Designing a minibinder for a Caenorhabditis F-box associated protein

A tryptophan on a loop is the most distinctive residue of this site on the target, an F-box associated domain-containing protein from Caenorhabditis. Nearby lie a strand and a helical stretch rich in phenylalanine. Every structure and outcome here is computed, and none is measured.

Target sequence: MYLEGDFADVKNFDKFFSLSPVLKAIQLIVNTKAEPLNPESKFYETESIHIHAPQFKGPDYLRHFRGKHIGLYCNRYETSDLIDLVNRWKSGEGFRNLEYLWISIACNENQFLNQILNEIGAKYIDATKQPPTHTVLQRFDWNRKNDTTEPIRSHAYVVRESDNLVASVQIQEDSFSFGLWDKTEEEFLKMVS

Starting binder, 63 residues: KMIIPESKEEFKEYIKKYKENKDDISEAFVELLEFLLEIWENSNEEPTVQFDDEYLAIKIYKK

In silico complex, binder last:
């Protein structure tokens, strides 16, 4: 029997997360549809979240995330969703705890890549140098093994206005990723040799 | 100490165990487990849950 559409009732998730303690890690792997959780949910305070849910509305989950690490394989994002995220991070208006993000996107045109990088005001490491590799340790493995995030190796980076901290940004054929360095721009550029 | 129910019988035992705890968190977790069990009984999907006091993973997908 195929259960089409609408059987992942968000009420079960909202109720559970309203009563649970704030968790360190959550992993959801679901192929059913669901409405977004309440924006105030303790779900969004989780340190590390990994969601593989092609039918979830990814921007709603991304918009309300308040933790450190998030991986999203969800349905369709607009380029404006990514631009808004990075610009809010740069201004300090949101994502203050964010250290790592990976999201699936369908981005297969060079003009869209250039648009995103231009709109976020990306800066670039000298093209003749190797970028540093960004990884963090997080708990989102199905078997509870400690694991590292997918490495980011990118010449593109952004700088947060309030504290001058650097984040690497990488746009690939099917993904967008963001990795915070605990480094000012000056310190970050010294790592590039 | 990760708890991984791997059969319908094991799901039912955890439901019974958490029903004995008369607190709101255990009640909400029972509802989640009953939802997963209902999916399993009404389809060919085999949902799983892994959890402890800091971690939760839920898998619901069609084979």
């Amino acid at each position: 029997m195929y259960l089409e559409g609408d059987f992942a009732d968000v009420k079960n998730f909202d109720k559970f997360f309203s009563l649970s303690p704030v968790l360190k890690a959550i992993q959801l792997i679901v192929n059913t549809k669901a409405e977004p959780l309440n924006p105030e949910s303790k779900f969004y305070e989780t340190e590390s979240i990994h969601i593989h849910a092609p039918q979830f509305k990814g921007p709603d989950y991304l918009r309300h995330f308040r933790g450190k690490h998030i991986g999203l394989y969800c349905n369709r994002y607009e380029t404006s969703d990514l631009i808004d995220l990075v610009n809010r991070w740069k201004s300090g208006e949101g994502f203050r705890n964010l250290e790592y993000l990976w999201i699936s996107i369908a981005c297969n045109e060079n003009q869209f890549l250039n648009q995103i990088l231009n709109e976020i005001g990306a800066k670039y490491i000298d093209a003749t140098k190797q970028p540093p590799t960004h990884t963090v340790l997080q708990r989102f493995d199905w078997n509870r093994k400690n694991d590292t995030t997918e490495p980011i190796r990118s010449h593109a980076y952004v700088v947060r206005e309030s504290d001058n901290l650097v984040a690497s940004v990488q746009i690939q054929e099917d993904s967008f990723s963001f990795g915070l360095w605990d480094k000012t721009e000056e310190e970050f550029l010294k790592m590039v040799s | 100490k990760m708890i991984i129910p791997e059969s319908k019988e094991e799901f039912k035992e955890y439901i019974k165990k958490y029903k004995e705890n008369k607190d709101d968190i255990s009640e909400a977790f029972v509802e989640l487990l009953e939802f997963l069990l209902e999916i399993w009984e009404n389809s060919n999907e085999e949902p799983t849950v892994q959890f402890d006091d800091e971690y939760l993973a839920i898998k619901i997908y069609k084979k």

In the starting model, the binder's second strand pairs with the target's strand from Ala25 to Ile29. Its second helix covers target Phe13, Lys15 and Phe16, and both its strands touch target Trp142. Each variant is made from the best design so far, called the template, and compared with it. Replacements always refer to binder residues.

1. What happens with tyrosine in place of Phe35, lysine in place of Glu45 and phenylalanine in place of Lys62? Prediction: The variant underperforms in silico, and the template stays. The binder adopts a different pose. Helix position 35 trades target Ala8 for Asn12 and Phe13, hydrogen bonding to the asparagine. Loop position 62 exchanges packing on target Tyr2 for a backbone hydrogen bond to Asp6, while binder Lys45 finds no lasting partner. No single replacement can be blamed.

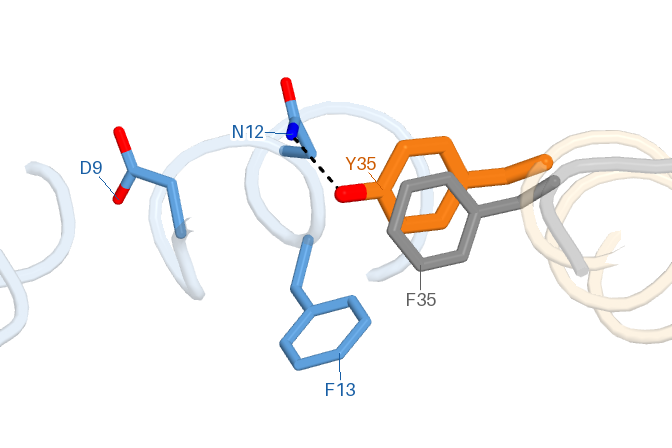
Tyrosine in place of Phe35 near target Asp9, Asn12 and Phe13, with the old binder overlaid on the new pose, the old side chain gray, the new one orange and target residues blue. The close-ups each come from a single predicted structure, whose polar contacts are dashed; the text follows the consensus of the predictions, so the two can differ.

2. How does the binder fare with threonine in place of Asp53, glutamine in place of Leu56 and arginine in place of Lys59? Prediction: Computed affinity decreases, so none is kept. The pose shifts, and strand position 56 loses target Phe16 and Phe17, its backbone now bonding to Lys24 instead of Ala25 and Gln27. Binder Arg59 hydrogen bonds to target Gln27, and binder Thr53 makes no stable contact. A polar glutamine plausibly suits the aromatic patch poorly, though its effect is not isolated.

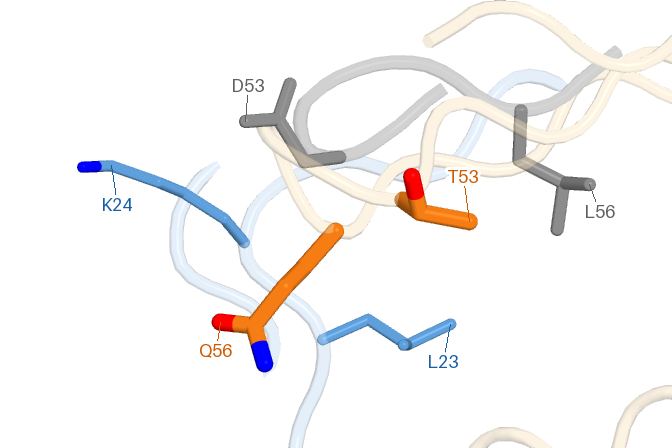
Glutamine in place of Leu56 and threonine in place of Asp53 near target Leu23 and Lys24, with the old binder overlaid on the new pose.

3. What does histidine in place of Ala28 do? Prediction: It underperforms in silico and is dropped. The alanine, on the second helix, rests against target Lys15 and Phe16. The variant cannot be placed reliably on the target, so its contacts are unknown. A bulky, polar ring may fit badly where a methyl group lets the helix lie close.

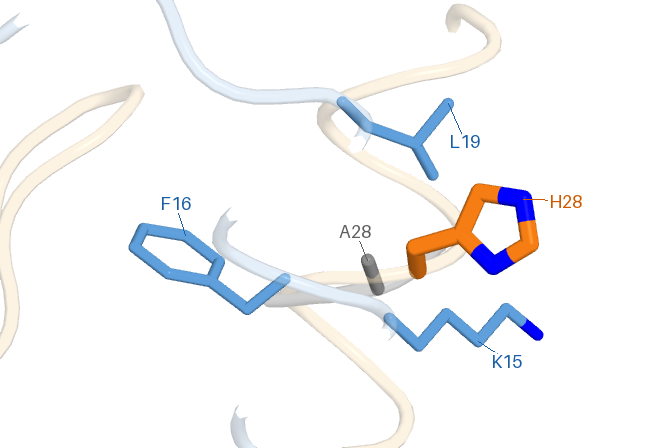
Histidine in place of Ala28, overlaid on the earlier pose beside target Lys15, Phe16 and Leu19.

4. What follows from alanine in place of Lys62? Prediction: Modelled affinity decreases, and the lysine stays. This loop residue near the binder's end lies against target Tyr2, and with alanine the binding arrangement becomes uncertain. Lost packing could contribute in this template, but there are no dependable new contacts to confirm it.

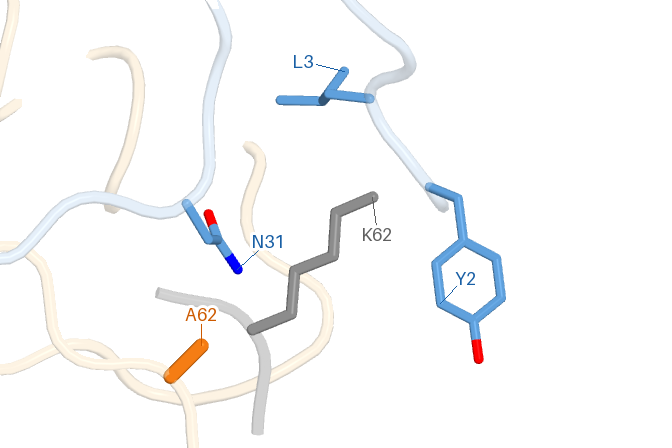
Alanine in place of Lys62, overlaid on the earlier pose beside target Tyr2, Leu3 and Asn31.

5. How does lysine in place of Gln50 compare? Prediction: This variant outperforms in silico and becomes the template. Both residues reach from the first strand to pack on target Trp142 and hydrogen bond to its backbone, so the contacts alone do not explain the gain. Lysine's long chain and positive tip may suit the electron-rich tryptophan ring.

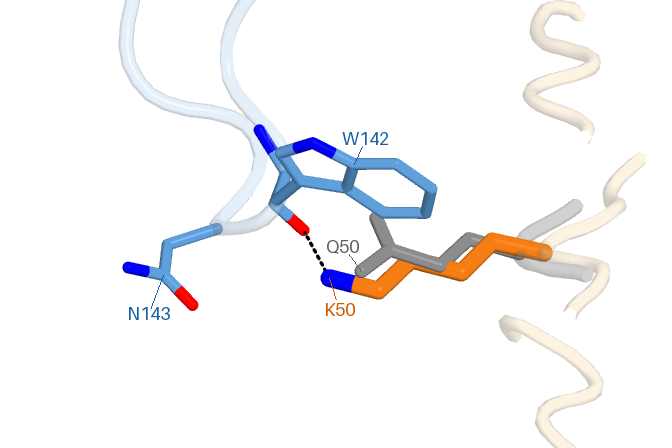
Lysine in place of Gln50, with target Trp142 and Asn143.

6. What comes of glycine in place of Phe51, lysine in place of Asp53 and phenylalanine in place of Leu56? Prediction: Expected affinity decreases, leaving the template unchanged. Position 51, on the first strand, loses target Phe16. Binder Phe56 retains strand pairing and contact with target Phe16 and Phe17 but loses Leu23, which binder Lys53 only grazes. Glycine removes a hydrophobic ring and tends to destabilize strands, making it a suspect, though the other replacements may matter too.

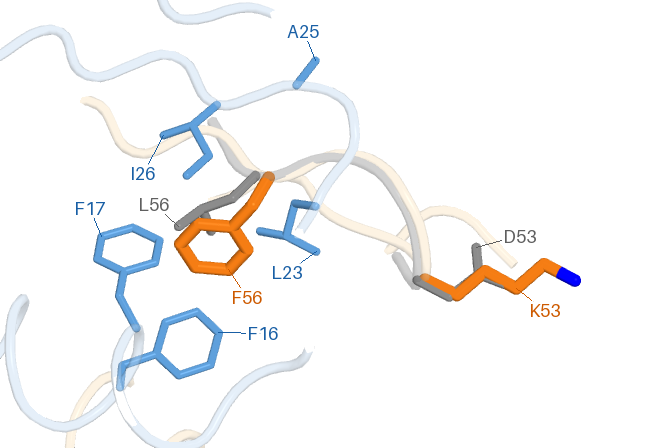
Phenylalanine in place of Leu56 and lysine in place of Asp53, with target Phe16, Phe17, Leu23, Ala25 and Ile26.

7. What is the effect of aspartate in place of Glu31? Prediction: Computed affinity holds about steady, and the template remains. The shorter acid on the helix keeps the salt bridge to target Lys15 but no longer packs against it. Binder Glu27 gains a salt bridge to the same lysine, while binder Leu32 loses target Phe16. These small adjustments may offset one another.

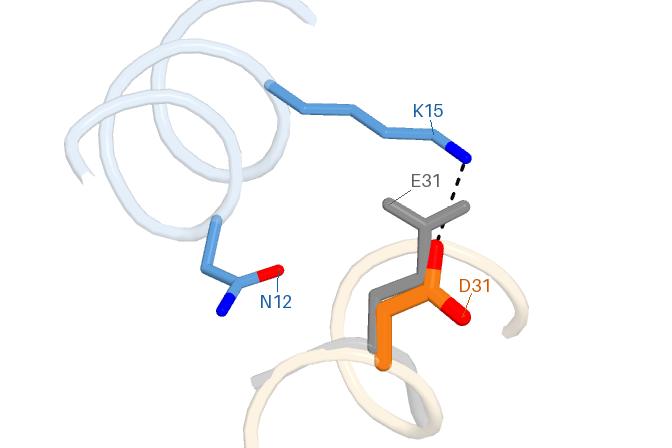
Aspartate in place of Glu31, with target Asn12 and Lys15.

8. What happens with valine in place of Leu32, tyrosine in place of Ala57 and leucine in place of Lys62? Prediction: The variant underperforms sharply in silico and is discarded. No trustworthy pose emerges. In the template, binder Leu32 covers target Phe13 and Phe16, binder Ala57 touches target Trp142, and binder Lys62 has no consistent partner. Valine is shorter than leucine and less suited to helices, which might loosen the packing, but the cause cannot be singled out.

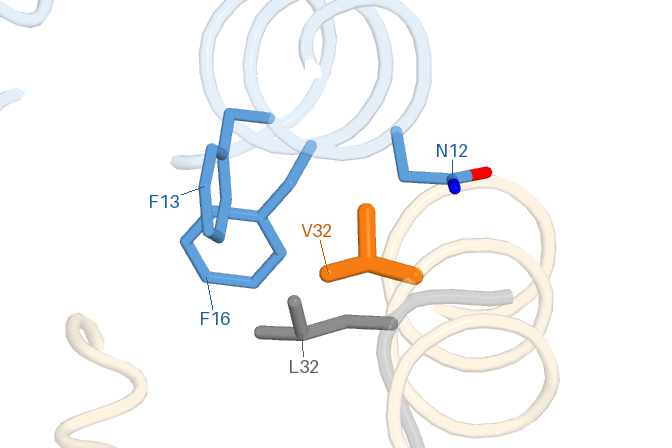
Valine in place of Leu32, overlaid on the earlier pose beside target Asn12, Phe13 and Phe16.

9. How does the design respond to phenylalanine in place of Ala57? Prediction: Modelled affinity increases, and the replacement is carried forward. From the second strand, alanine reaches only target Trp142, whereas the ring also meets Gln27 and Phe140. It probably fills space between the target's strand and loop, outweighing binder Leu56's lost contact with target Phe17. Ring size at position 57 is therefore unlikely to explain variant 8 by itself.

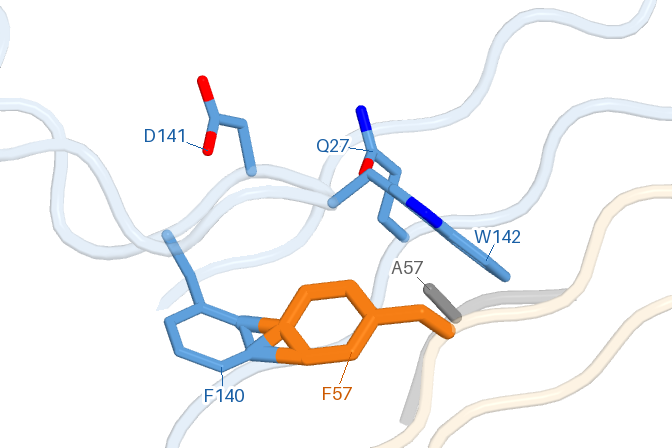
Phenylalanine in place of Ala57, with target Gln27, Phe140, Asp141 and Trp142.

10. What does phenylalanine in place of Ile25 bring? Prediction: Performance in silico is much the same, so isoleucine stays. This helix position swaps target Pro21 for Phe16, Leu19 and Ser20. Meanwhile binder Ala28 loses target Phe16 and Leu19, and binder Glu27 also loses Leu19. The ring seems to take over surface its neighbors already covered.

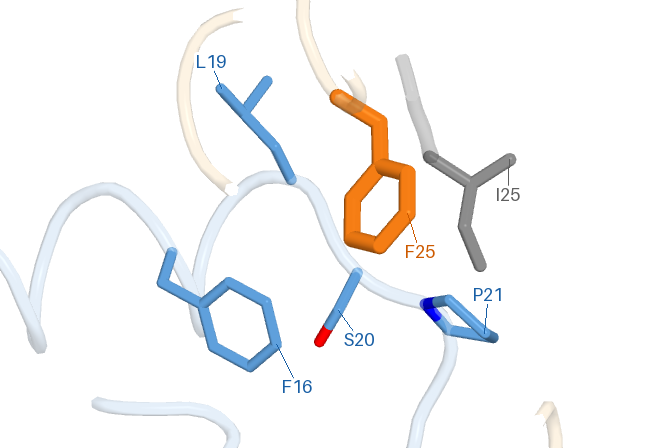
Phenylalanine in place of Ile25, with target Phe16, Leu19, Ser20 and Pro21.

11. What results from methionine in place of Phe35, leucine in place of Ile58 and glutamate in place of Lys59? Prediction: Together they outperform the template in silico, and all are adopted. Binder Met35 keeps the contacts with target Asn12 and Phe13. On the second strand, Leu58 exchanges target Phe13 for Phe7 while preserving Leu28 packing and the backbone pairing. Binder Glu59 keeps target Ile29 but leaves Trp142. A better hydrophobic fit is plausible, but the credit belongs to the set.

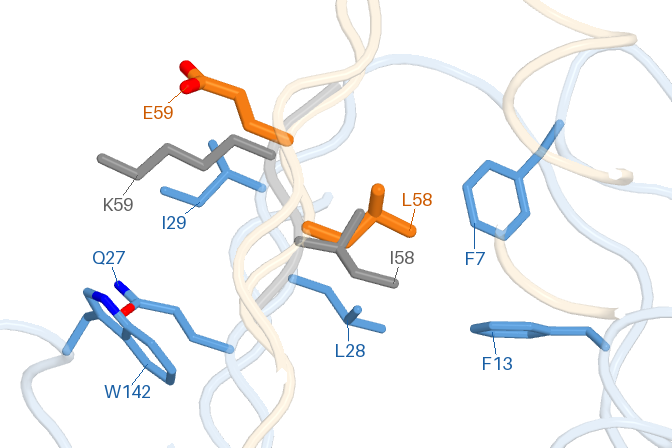
Leucine in place of Ile58 and glutamate in place of Lys59, with target Phe7, Phe13, Gln27, Leu28, Ile29 and Trp142.

12. What happens with glutamine in place of Glu27, phenylalanine in place of Ala28 and glycine in place of Tyr61? Prediction: Expected affinity decreases steeply, and the template stands. The pose moves. Helix positions 27 and 28 both lose target Leu19, and the new ring reaches target Pro21 and Leu23. Binder Glu31 parts from target Lys15, and binder Gly61 merely brushes target Asn31, where tyrosine had packed. Bulk at position 28 may displace the helix, consistent with variant 3, though it is not tested alone here.

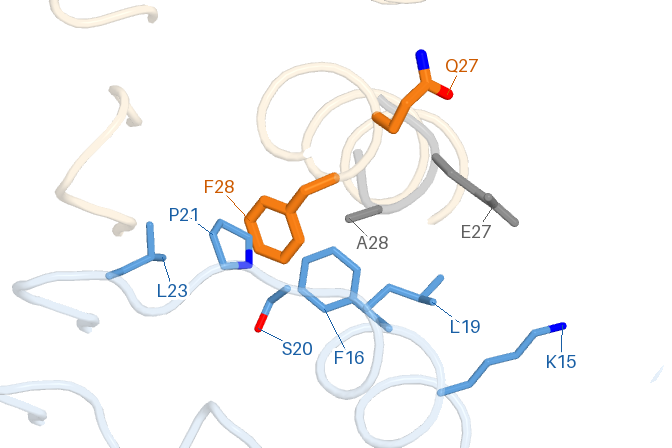
Phenylalanine in place of Ala28 and glutamine in place of Glu27, with target Lys15, Phe16, Leu19, Ser20, Pro21 and Leu23.

13. How does isoleucine in place of Glu31 fare? Prediction: There is little change in computed affinity, and glutamate is retained. Isoleucine gives up the salt bridge to target Lys15 but packs against that lysine and target Asn12. Taken with variant 7, this suggests that either charge pairing or nonpolar contact serves at this helix position.

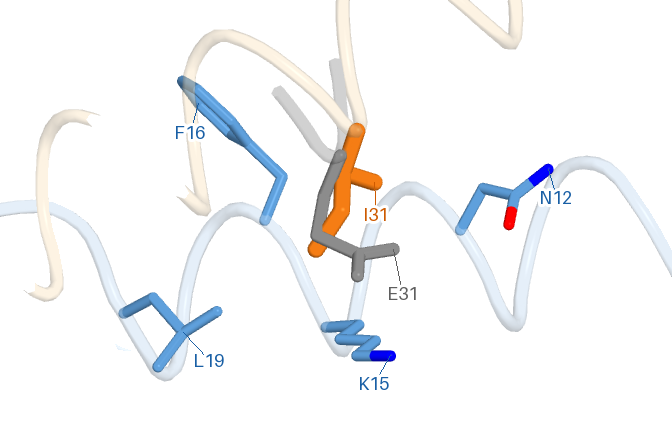
Isoleucine in place of Glu31, with target Asn12, Lys15, Phe16 and Leu19.

14. What follows from aspartate in place of Lys62? Prediction: The variant roughly matches the template in silico and is not adopted. The lysine now packs on target Met1 and makes a backbone hydrogen bond to target Asn31. Aspartate loses these and sits near the like charge of target Glu4. The contacts do not explain this tolerance, but lysine appears inessential here, despite alanine's result in an earlier template.

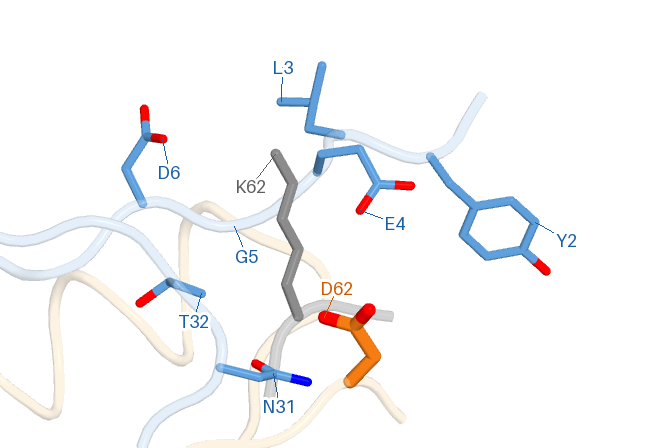
Aspartate in place of Lys62, with target Tyr2, Leu3, Glu4, Gly5, Asp6, Asn31 and Thr32.

15. What does lysine in place of Glu45 do on its own? Prediction: Modelled affinity decreases, so glutamate stays. The loop glutamate only skims target Asp6 and Thr32, whereas lysine packs on Thr32 and hydrogen bonds to the backbone of target Asn31. These added contacts leave the decline unexplained. The same replacement may have contributed in variant 1.

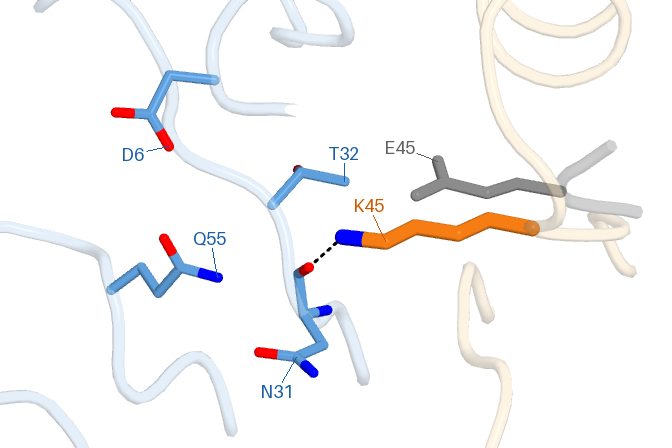
Lysine in place of Glu45, with target Asp6, Asn31, Thr32 and Gln55.

16. How does leucine in place of Lys50 compare? Prediction: Leucine underperforms in silico and is set aside. Both side chains pack on target Trp142 from the first strand, so touching the ring seems insufficient. Since lysine also outperforms glutamine, its reach or positive charge may be what helps.

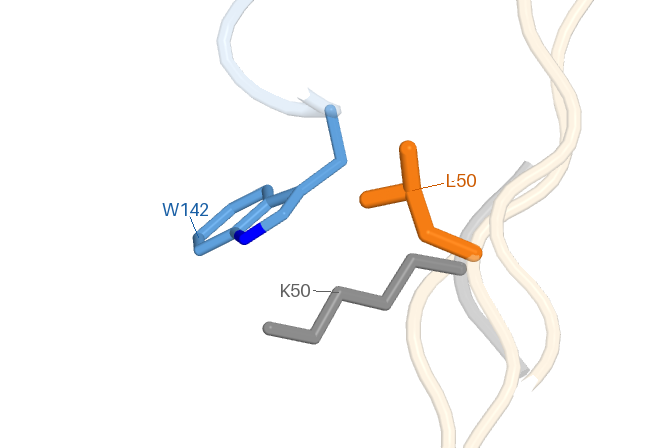
Leucine in place of Lys50, with target Trp142.

The best design overall is variant 11, which carries Met35, Lys50, Phe57, Leu58 and Glu59. It far outperforms the starting binder in silico, and its interface is predicted with confidence.

Final binder: KMIIPESKEEFKEYIKKYKENKDDISEAFVELLEMLLEIWENSNEEPTVKFDDEYLFLEIYKK

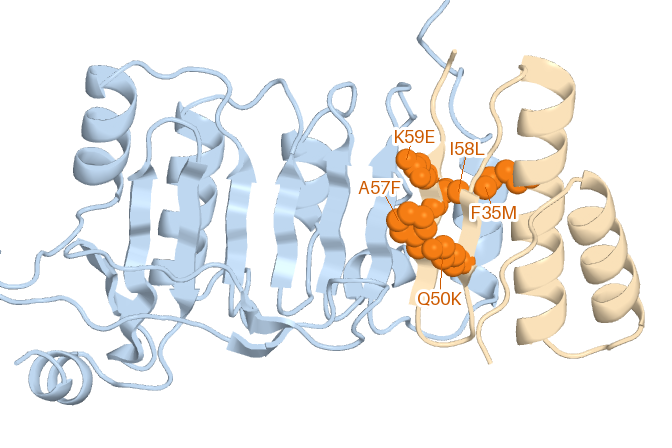
The whole final complex, with the target pale blue, the binder pale orange and side chains that differ from the start as orange spheres.

The predictions favor a binder that pairs its strand with the target's, through backbone bonds from binder positions 54, 56, 58 and 60 to target Lys24, Ala25, Gln27 and Ile29. Hydrophobic side chains at 56, 58 and 60 cover target Ile26, Phe7, Leu28 and Val30. Around target Trp142, the clearest gains come from lysine at binder position 50 and phenylalanine at 57. Met35, Leu58 and Glu59 are supported only as a group.

On the binder's helix, the predictions favor a small residue at 28 and nonpolar side chains at 32 and 35, facing target Phe13, Phe16 and Leu19. Positions 25 and 31 allow more choice. They argue against histidine at 28, lysine at 45, leucine at 50 and, in the starting design, alanine at 62. Combined replacements also suggest, less firmly, avoiding phenylalanine at 28, valine at 32, a polar residue at 56 and glycine at 51 or 61.